A nanobody against Asticcacaulis ApaG

The starting design was a nanobody (VHH) modelled against the strands and an adjoining loop of protein ApaG from Asticcacaulis. Every structure described here, and every gain, loss or tie in binding, was computed rather than measured.

Target sequence: MPYQHTSHGITVSVEVDYVPQEESGHDDRYLWAYHITLINGSDEVVQLKTRHWDIMDGLGRVQVVEGPGVVGEVPILRPGQAYTYSSGCPLPTPSGSMGGYYMFERDDGVALRVKIPDFSLDLPDIRRVLN

Starting nanobody: QVQLVESGGGLVQPRGSLRLSCAASGFTFSIYAMSWYRQAPGKEREMVSTIQSGSGSTNYSDSVKGRFTISRDNAKNTVYLHMNSLKPEDTAVYYCNADDPLESPWGQGTQVTVSS

A model of the two together, with the target as the first chain:
């Protein structure tokens, strides 16, 4: 089931997949791909300006990632428009979580904080598959 | 360890063309969006172009739209920037990067100089 949250009429949906890796590095690194869909369900034109990620590994260590835009873009969403992007999150542990927020701006300059729902980074359940 | 190595820059006349390459290693290239940035002396680094993973969707800054083309080859872990109709204003060091949330280091970049 995708993770989903709506703030100010803007819906953030997240799907996540574990990426089994043959050659991601020499350390025991674990990798997930995440897929974000942003839908502007409001009556306003908005533009994504910044992102803020809180990333927690399986040992409870937190990394904060902040910056302008997403994947090098600052998308403008008109009412009813959607924007989709994907990226990856490597962790040193086989589990963790991500969450945070985007800062959007309305055409009139009003800033909107739009929550990214917390989602788990887990290994697939392999107990039944291996046996 | 993550490495990004840019190449293909040089001195070129106005309205000329160049093709930049960025060889990536140390991470799973195919799942990340890749971007080209540039930095002219005394200016901030700015986004030039982005190509998303999966869909291959592309985006360009207004200053290069219609002149530059980004592409990627996941089998070679390489992203390209084909630059046409070059202008003196395109003079900069060009960098590639995998942004969010991978904290890849910046490479040395590749210098593009368009004579005036």
């Amino acid at each position: 089931m995708p993770y989903q949250h709506t703030s100010h009429g803007i819906t953030v949906s997240v799907e996540v997949d574990y990426v089994p890796q043959e050659e991601s590095g020499h350390d025991d690194r674990y990798l997930w791909a995440y897929h974000i869909t942003l839908i502007n369900g409001s009556d306003e034109v908005v533009q994504l300006k910044t992102r803020h990620w809180d990333i927690m590994d399986g040992l409870g260590r937190v990394q904060v990632v902040e910056g302008p835009g997403v994947v090098g873009e600052v998308p403008i969403l008109r009412p009813g428009q959607a924007y989709t992007y994907s990226s990856g999150c490597p962790l040193p542990t086989p589990s963790g979580s991500m969450g945070g927020y985007y800062m959007f701006e309305r055409d009139d300059g009003v800033a909107l904080r739009v929550k990214i729902p917390d989602f788990s980074l887990d290994l697939p359940d392999i107990r039944r598959v291996l046996n | 360890q993550v490495q990004l190595v840019e190449s293909g820059g040089g001195l070129v006349q106005p309205r000329g063309s160049l093709r930049l390459s960025c060889a990536a290693s140390g991470f799973t290239f195919s799942i990340y969006a890749m971007s080209w940035y540039r930095q002219a002396p005394g200016k901030e680094r700015e986004m030039v172009s982005t190509i998303q993973s999966g869909s291959g969707s592309t985006n360009y800054s207004d200053s290069v739209k219609g002149r530059f083309t980004i592409s990627r080859d996941n089998a070679k872990n390489t992203v390209y920037l084909h630059m046409n109709s070059l202008k003196p204003e395109d003079t900069a060091v060009y960098y590639c990067n995998a942004d969010d949330p991978l904290e890849s280091p910046w490479g040395q970049g590749t210098q593009v100089t368009v004579s005036s």

Numbering is sequential along each chain and follows no antibody scheme. In CDR1, Thr28 and Ile31 rested against target Leu31, with Ile31 also reaching target Ala33, while Tyr32 covered target Gly88 and the binder's own Ala33 met target Val71. Framework Met47 lay against target Gly72. In CDR2, Thr50 hydrogen-bonded to the backbone of target Val71, Gln52 bonded to target Tyr83 and leaned on Tyr85, and Asn59 touched target Glu73. In CDR3, Pro101 sat among target Tyr34, Ile55, Val65 and Gly88, and Leu102 met target Pro90. This design was the initial baseline.

The first variant combined Asp99Arg and Asp100Gly in CDR3. Asp99 had only grazed target Val71 and Gly72, and Asp100 had brushed target Arg51, Ser87 and Gly88. The predicted consequence was weaker binding, and the pair was dropped. Arg99 lay against target Val71 and made a backbone hydrogen bond to target Ser87, but binder Pro101 lost target Val65. Removing negative charge near target Arg51 or loosening the loop with glycine may have cost more than the new contacts repaid.

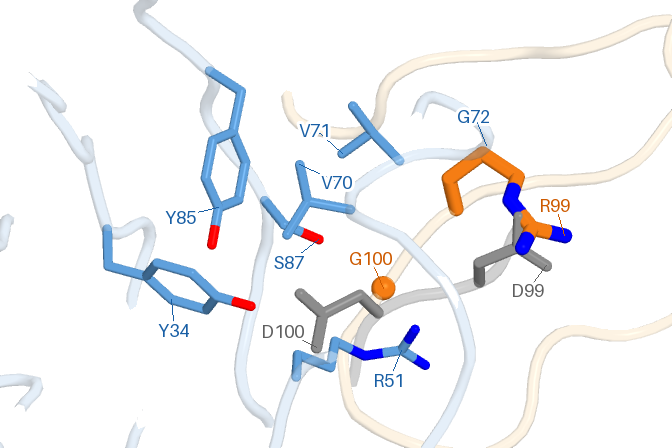
Asp99Arg and Asp100Gly, with old side chains in gray, new in orange, and target residues including Arg51, Val71 and Ser87 in blue. The close-ups each come from a single predicted structure, whose polar contacts are dashed; a bond that most other predictions lack is treated as absent in the text.

Ser35Gly removed a CDR1 side chain that made faint contact with target Val71 and Gly72. Once it was in the sequence, computed affinity was lower, and serine stayed. Gly35 had no lasting contact, and binder Thr50 traded its bond to the target Val71 backbone for one to Glu73, while resting against Val71. The serine may have helped to position its neighbours.

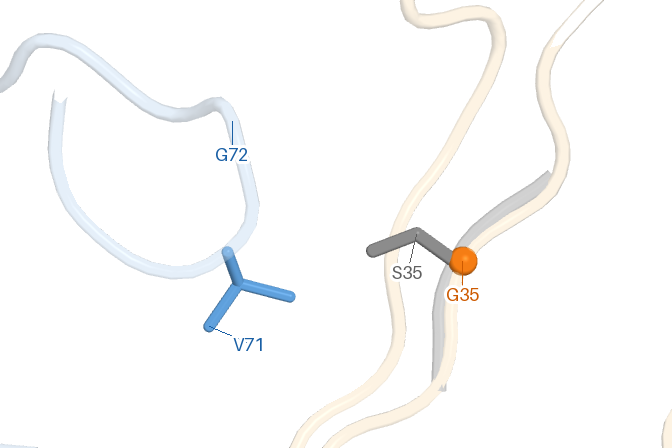
Ser35Gly beside target Val71 and Gly72.

Ile31Val and Pro101Ile came together, shortening the CDR1 residue on target Leu31 and Ala33 and replacing the CDR3 proline among target Tyr34, Ile55, Val65 and Gly88. When introduced, they improved predicted binding, and this variant became the baseline. Val31 touched target Val19 and Ala33, whereas Ile101 had no consistent partner in this model. A closer CDR1 fit or a less constrained CDR3 could have helped, but neither swap can be credited alone.

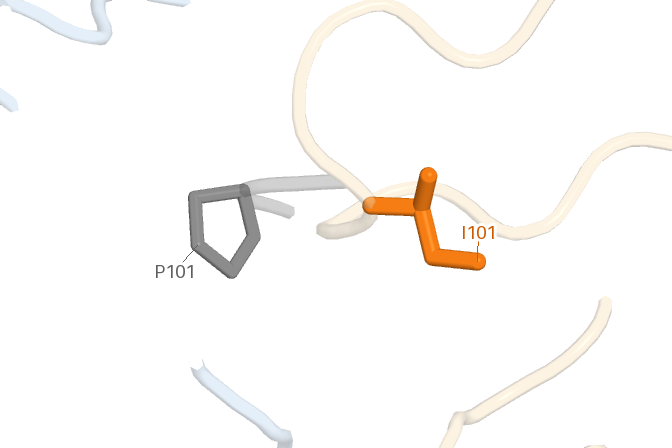
Pro101Ile, with the old binder laid onto the new pose and no target residue close enough to draw.

Val31Asn put an amide where valine had met target Val19 and Ala33. Assessed against the target, the variant showed a large loss in predicted affinity and was set aside. It could not be placed reliably, so its contacts were unknown. An amide on this nonpolar patch would probably give up water without finding hydrogen-bond partners.

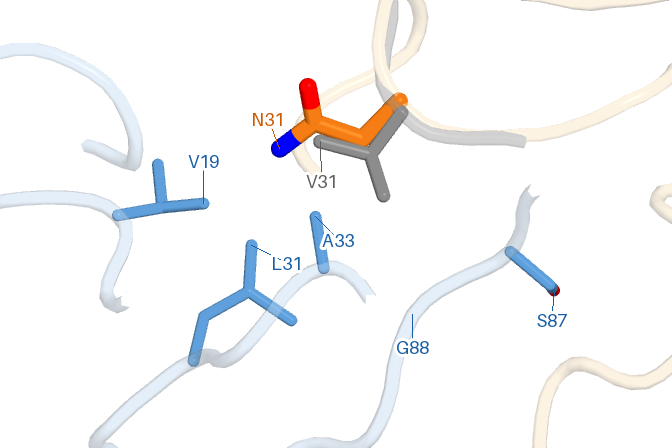
Val31Asn laid onto the earlier pose, near target Val19, Leu31 and Ala33.

Gln52Leu replaced the CDR2 glutamine lying against target Tyr85. The modelled result was much weaker binding, and glutamine was kept. Leu52 contacted target Val71 instead. A branched hydrocarbon probably lacked the reach and polarity that suited glutamine to the target's tyrosines.

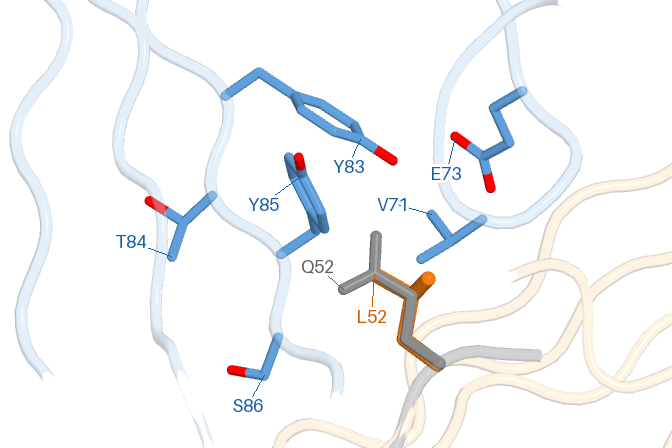
Gln52Leu among target Val71, Tyr83 and Tyr85.

Val31Asn was then paired with Ser35Gln, changing both the valine on target Val19 and Ala33 and the serine that skimmed target Val71 and Gly72. With both in place, expected affinity was far lower, and neither was retained. No dependable arrangement of the complex emerged. Since Val31Asn alone had caused a large loss, this said little about glutamine at position 35.

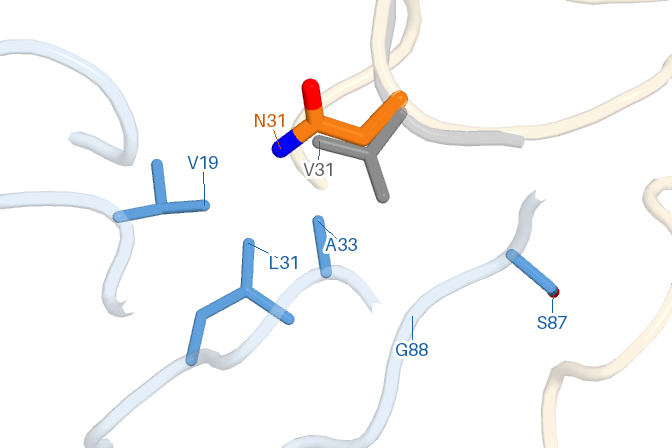
Val31Asn in the double variant, laid onto the earlier pose near target Val19, Leu31 and Ala33.

Tyr32Asn and Ala33Asp altered adjacent CDR1 residues, which had rested on target Gly88 and Val71 respectively. Introducing them severely impaired predicted binding, leaving the baseline as it was. The binder's position became uncertain. Losing the ring and pressing a charge against a valine were both plausible causes, which this variant could not separate.

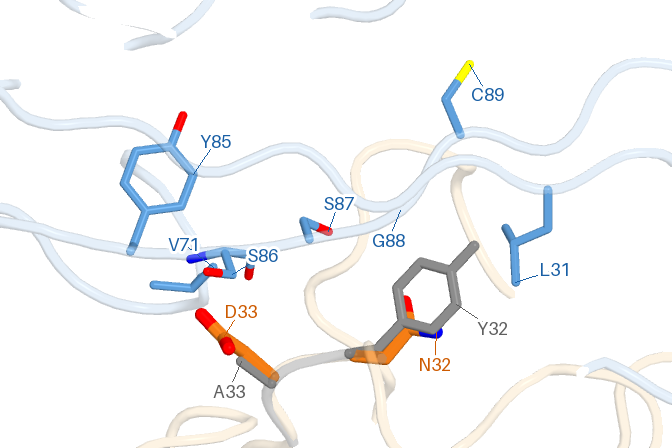
Tyr32Asn and Ala33Asp laid onto the earlier pose, with target Val71, Ser87 and Gly88.

Gly26His and Gln52Trp added rings in CDR1 and CDR2, where the glycine had just reached target His26 and the glutamine had met target Tyr85. This variant registered a steep loss in computed affinity and was discarded. Its modelled placement was too doubtful to interpret. Tryptophan may have crowded the site, although the loss of a flexible glycine could also have contributed.

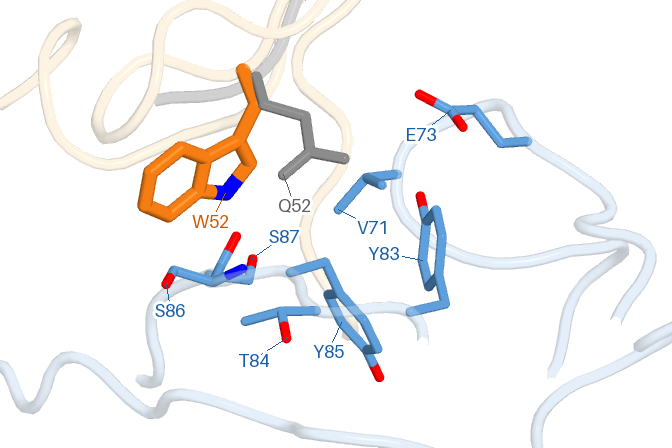
Gln52Trp laid onto the earlier pose, near target Tyr83, Thr84 and Tyr85.

Asp100Pro removed a CDR3 aspartate that, in the current baseline, formed a salt bridge with target Arg51, bonded to the target Val71 backbone and touched Val71 and Ser87. Predicted binding held about level, and the baseline kept aspartate. Pro100 lay against target Arg51. Binder Asp99 shifted from target Val71 and Gly72 to a hydrogen bond with Ser87, and binder Glu103 gained one with target Gln63. These adjustments may have offset the lost salt bridge.

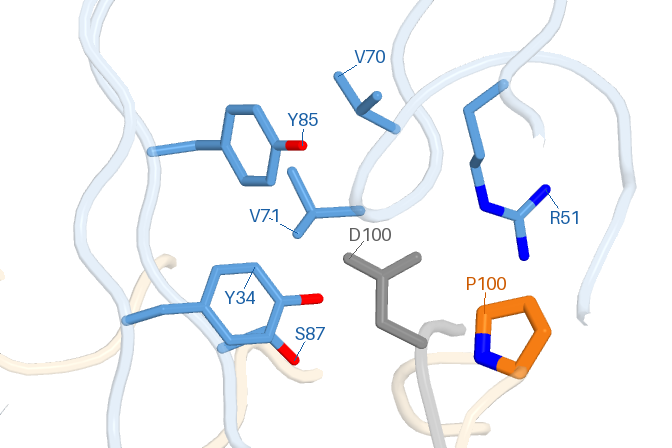
Asp100Pro with target Arg51, Val71 and Ser87.

Gln52Tyr placed an aromatic ring at the CDR2 contact with target Tyr85. Once it was present, modelled affinity was much lower, and the swap was rejected. No trustworthy binding geometry was found. Together with the leucine and tryptophan variants, this suggested that the site preferred a slender, flexible, polar side chain.

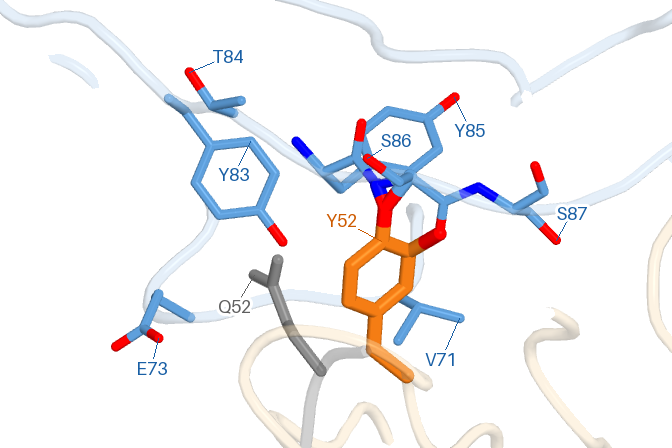
Gln52Tyr near target Tyr83, Thr84 and Tyr85.

Asn59Ala trimmed the CDR2 residue that touched target Glu73. In this binder it strengthened predicted binding, and it was carried forward into a new baseline. Ala59 still touched the same glutamate, so the contacts did not explain the gain. A methyl group may simply have fitted there without the cost of partly burying an amide.

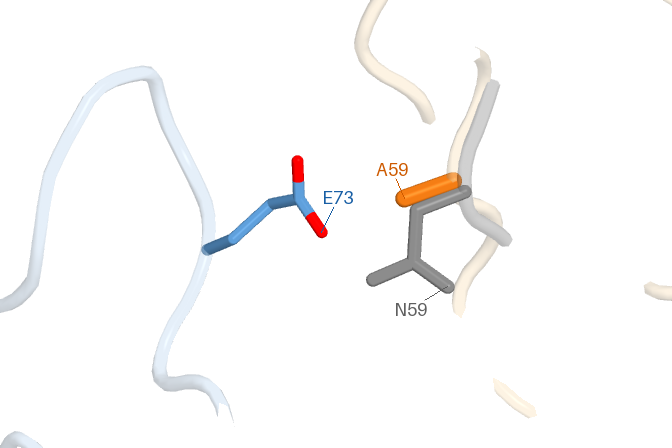
Asn59Ala beside target Glu73.

Thr28Val and Thr50Tyr replaced two threonines. In CDR1, Thr28 had bonded to the backbone of target Ser24 and touched Ser24 and Leu31; in CDR2, Thr50 had bonded to the backbone of target Val71 and touched Glu73. Evaluated against ApaG, the pair gave a large predicted loss and was dropped. The model settled on no clear orientation. Valine lacks a hydroxyl and tyrosine holds its own much farther out, so either could have broken a bond to the target backbone.

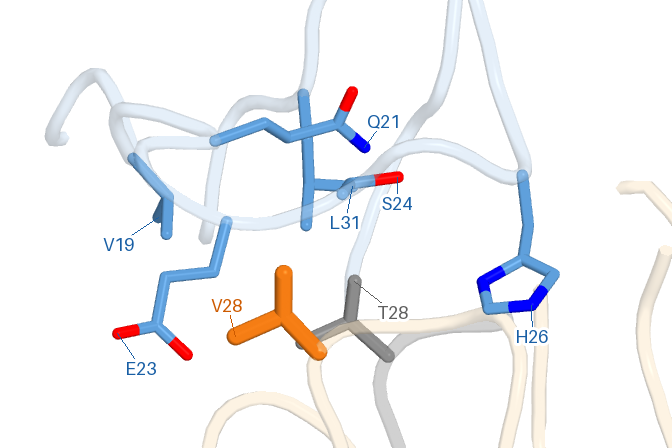
Thr28Val with target Ser24, His26 and Leu31.

Phe27Arg changed a CDR1 residue whose backbone had hydrogen-bonded to target His26. The computed effect was far weaker binding, so phenylalanine remained. Yet Arg27 made a salt bridge with target Asp27, bonded to the target Arg29 backbone and reached target Leu31 and Pro90. CDR3 also gained contacts with target Ser87, Gly88 and Pro90, while binder Asp100 lost its salt bridge to target Arg51. Changes so distant suggested a shifted, less favorable fit, perhaps because the phenylalanine had supported the shape of CDR1.

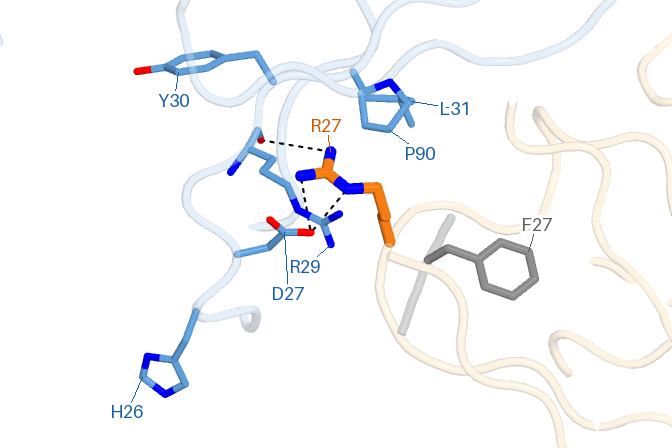
Phe27Arg among target His26, Asp27, Arg29, Leu31 and Pro90.

Tyr32His put a smaller ring where tyrosine had covered target Gly88. With histidine in the sequence, predicted affinity fell sharply, and the baseline stood. The complex was too uncertain to yield contacts. Glycine leaves a strand's backbone open to a broad, flat side chain, and histidine probably covered it less well.

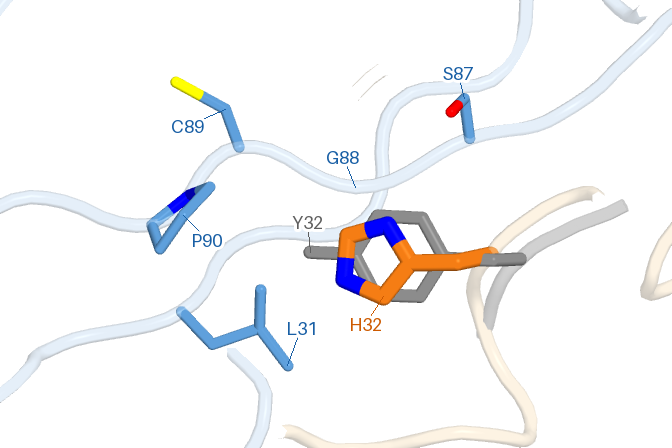
Tyr32His near target Leu31, Gly88 and Pro90.

Val31His replaced the CDR1 valine, which in this baseline rested on target Leu31 and Ala33. Its introduction greatly weakened modelled binding, and valine was retained. The binder found no convincing seat on the target. As with asparagine, a polar group seemed poorly matched to this hydrocarbon patch.

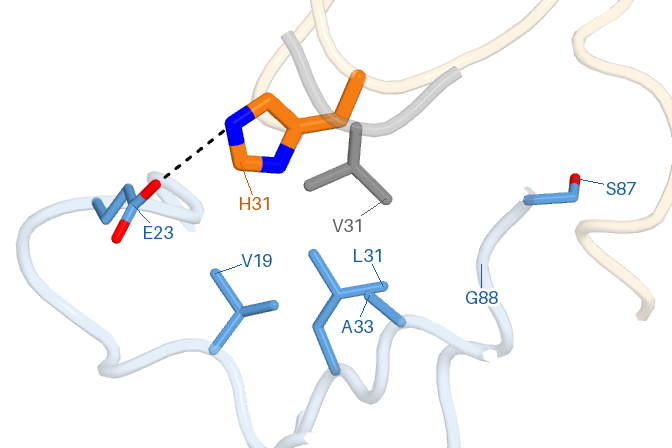
Val31His with target Val19, Leu31 and Ala33.

Ser53Tyr enlarged a CDR2 residue in glancing contact with target Ser86. The variant came out with a large loss in expected affinity and was not kept. Tyr53 lay against target Ala33 and Ser86, and binder Thr50 gained contact with target Val71. However, binder Val31 lost target Ala33, and Gln52 lost a hydrogen bond to the target Thr84 backbone. The ring apparently made room for itself at the expense of more useful interactions.

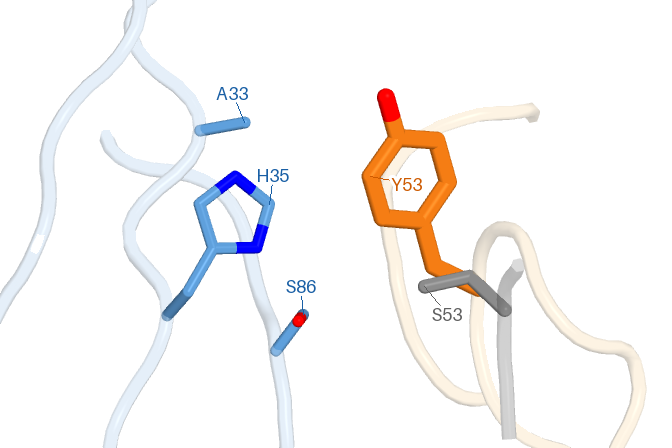
Ser53Tyr beside target Ala33, His35 and Ser86.

Tyr32Thr exchanged the CDR1 ring over target Gly88 for a short, branched side chain. The predicted consequence was much poorer binding, and tyrosine stayed. No credible placement was obtained. Like asparagine and histidine, threonine probably offered too little surface to stand in for tyrosine.

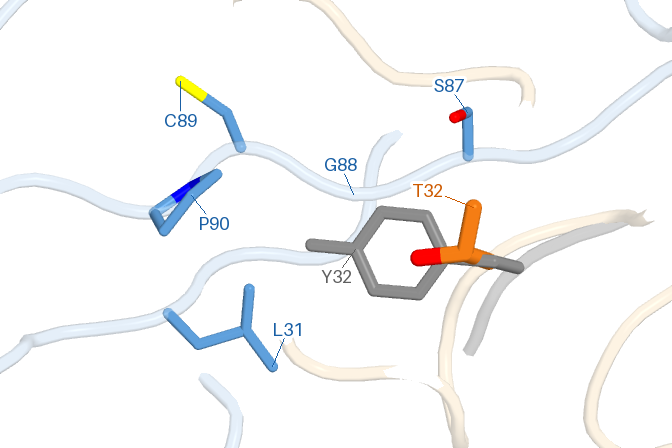
Tyr32Thr near target Leu31, Gly88 and Pro90.

The best design overall carried Ile31Val, Asn59Ala and Pro101Ile. It was predicted to bind far better than the start, and its interface was modelled with moderate confidence.

Final nanobody: QVQLVESGGGLVQPRGSLRLSCAASGFTFSVYAMSWYRQAPGKEREMVSTIQSGSGSTAYSDSVKGRFTISRDNAKNTVYLHMNSLKPEDTAVYYCNADDILESPWGQGTQVTVSS

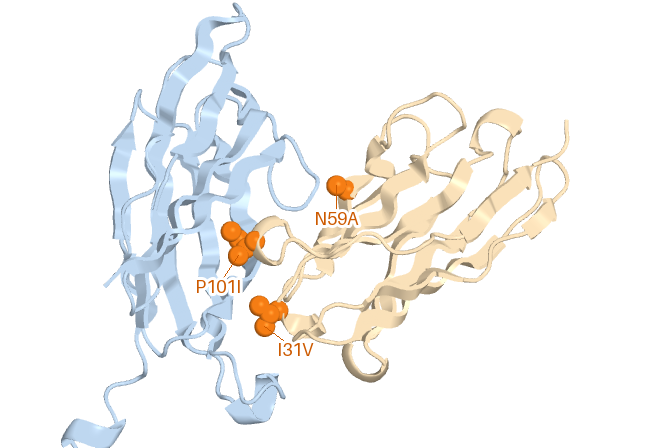
The whole final complex, with the target in pale blue, the binder in pale orange and the side chains changed by Ile31Val, Asn59Ala and Pro101Ile as orange spheres.

Against this target, the predictions favored a CDR1 with a small aliphatic residue at 31 for target Leu31 and Ala33, tyrosine at 32 over target Gly88, and phenylalanine retained at 27. In CDR2 they favored glutamine at 52 for target Tyr83, Thr84 and Tyr85, a small residue at 53, and alanine at 59 beside target Glu73. Binder Thr28 and Thr50 bonded to the target backbone and binder Ala33 fitted against target Val71, though none was changed alone.

In the final CDR3, Ile101 supplied a hydrophobic contact with target Tyr34, Trp53, Ile55 and Cys89, Asp99 bonded to target Ser87, and Asp100 paired with target Arg51, although proline had served about as well at 100. The predictions argued against polar residues at binder position 31, smaller ones at 32, glycine at 35, and leucine or aromatic rings at 52. They also disfavored arginine at 27 and tyrosine at 53, both of which gained contacts while disturbing those already in place.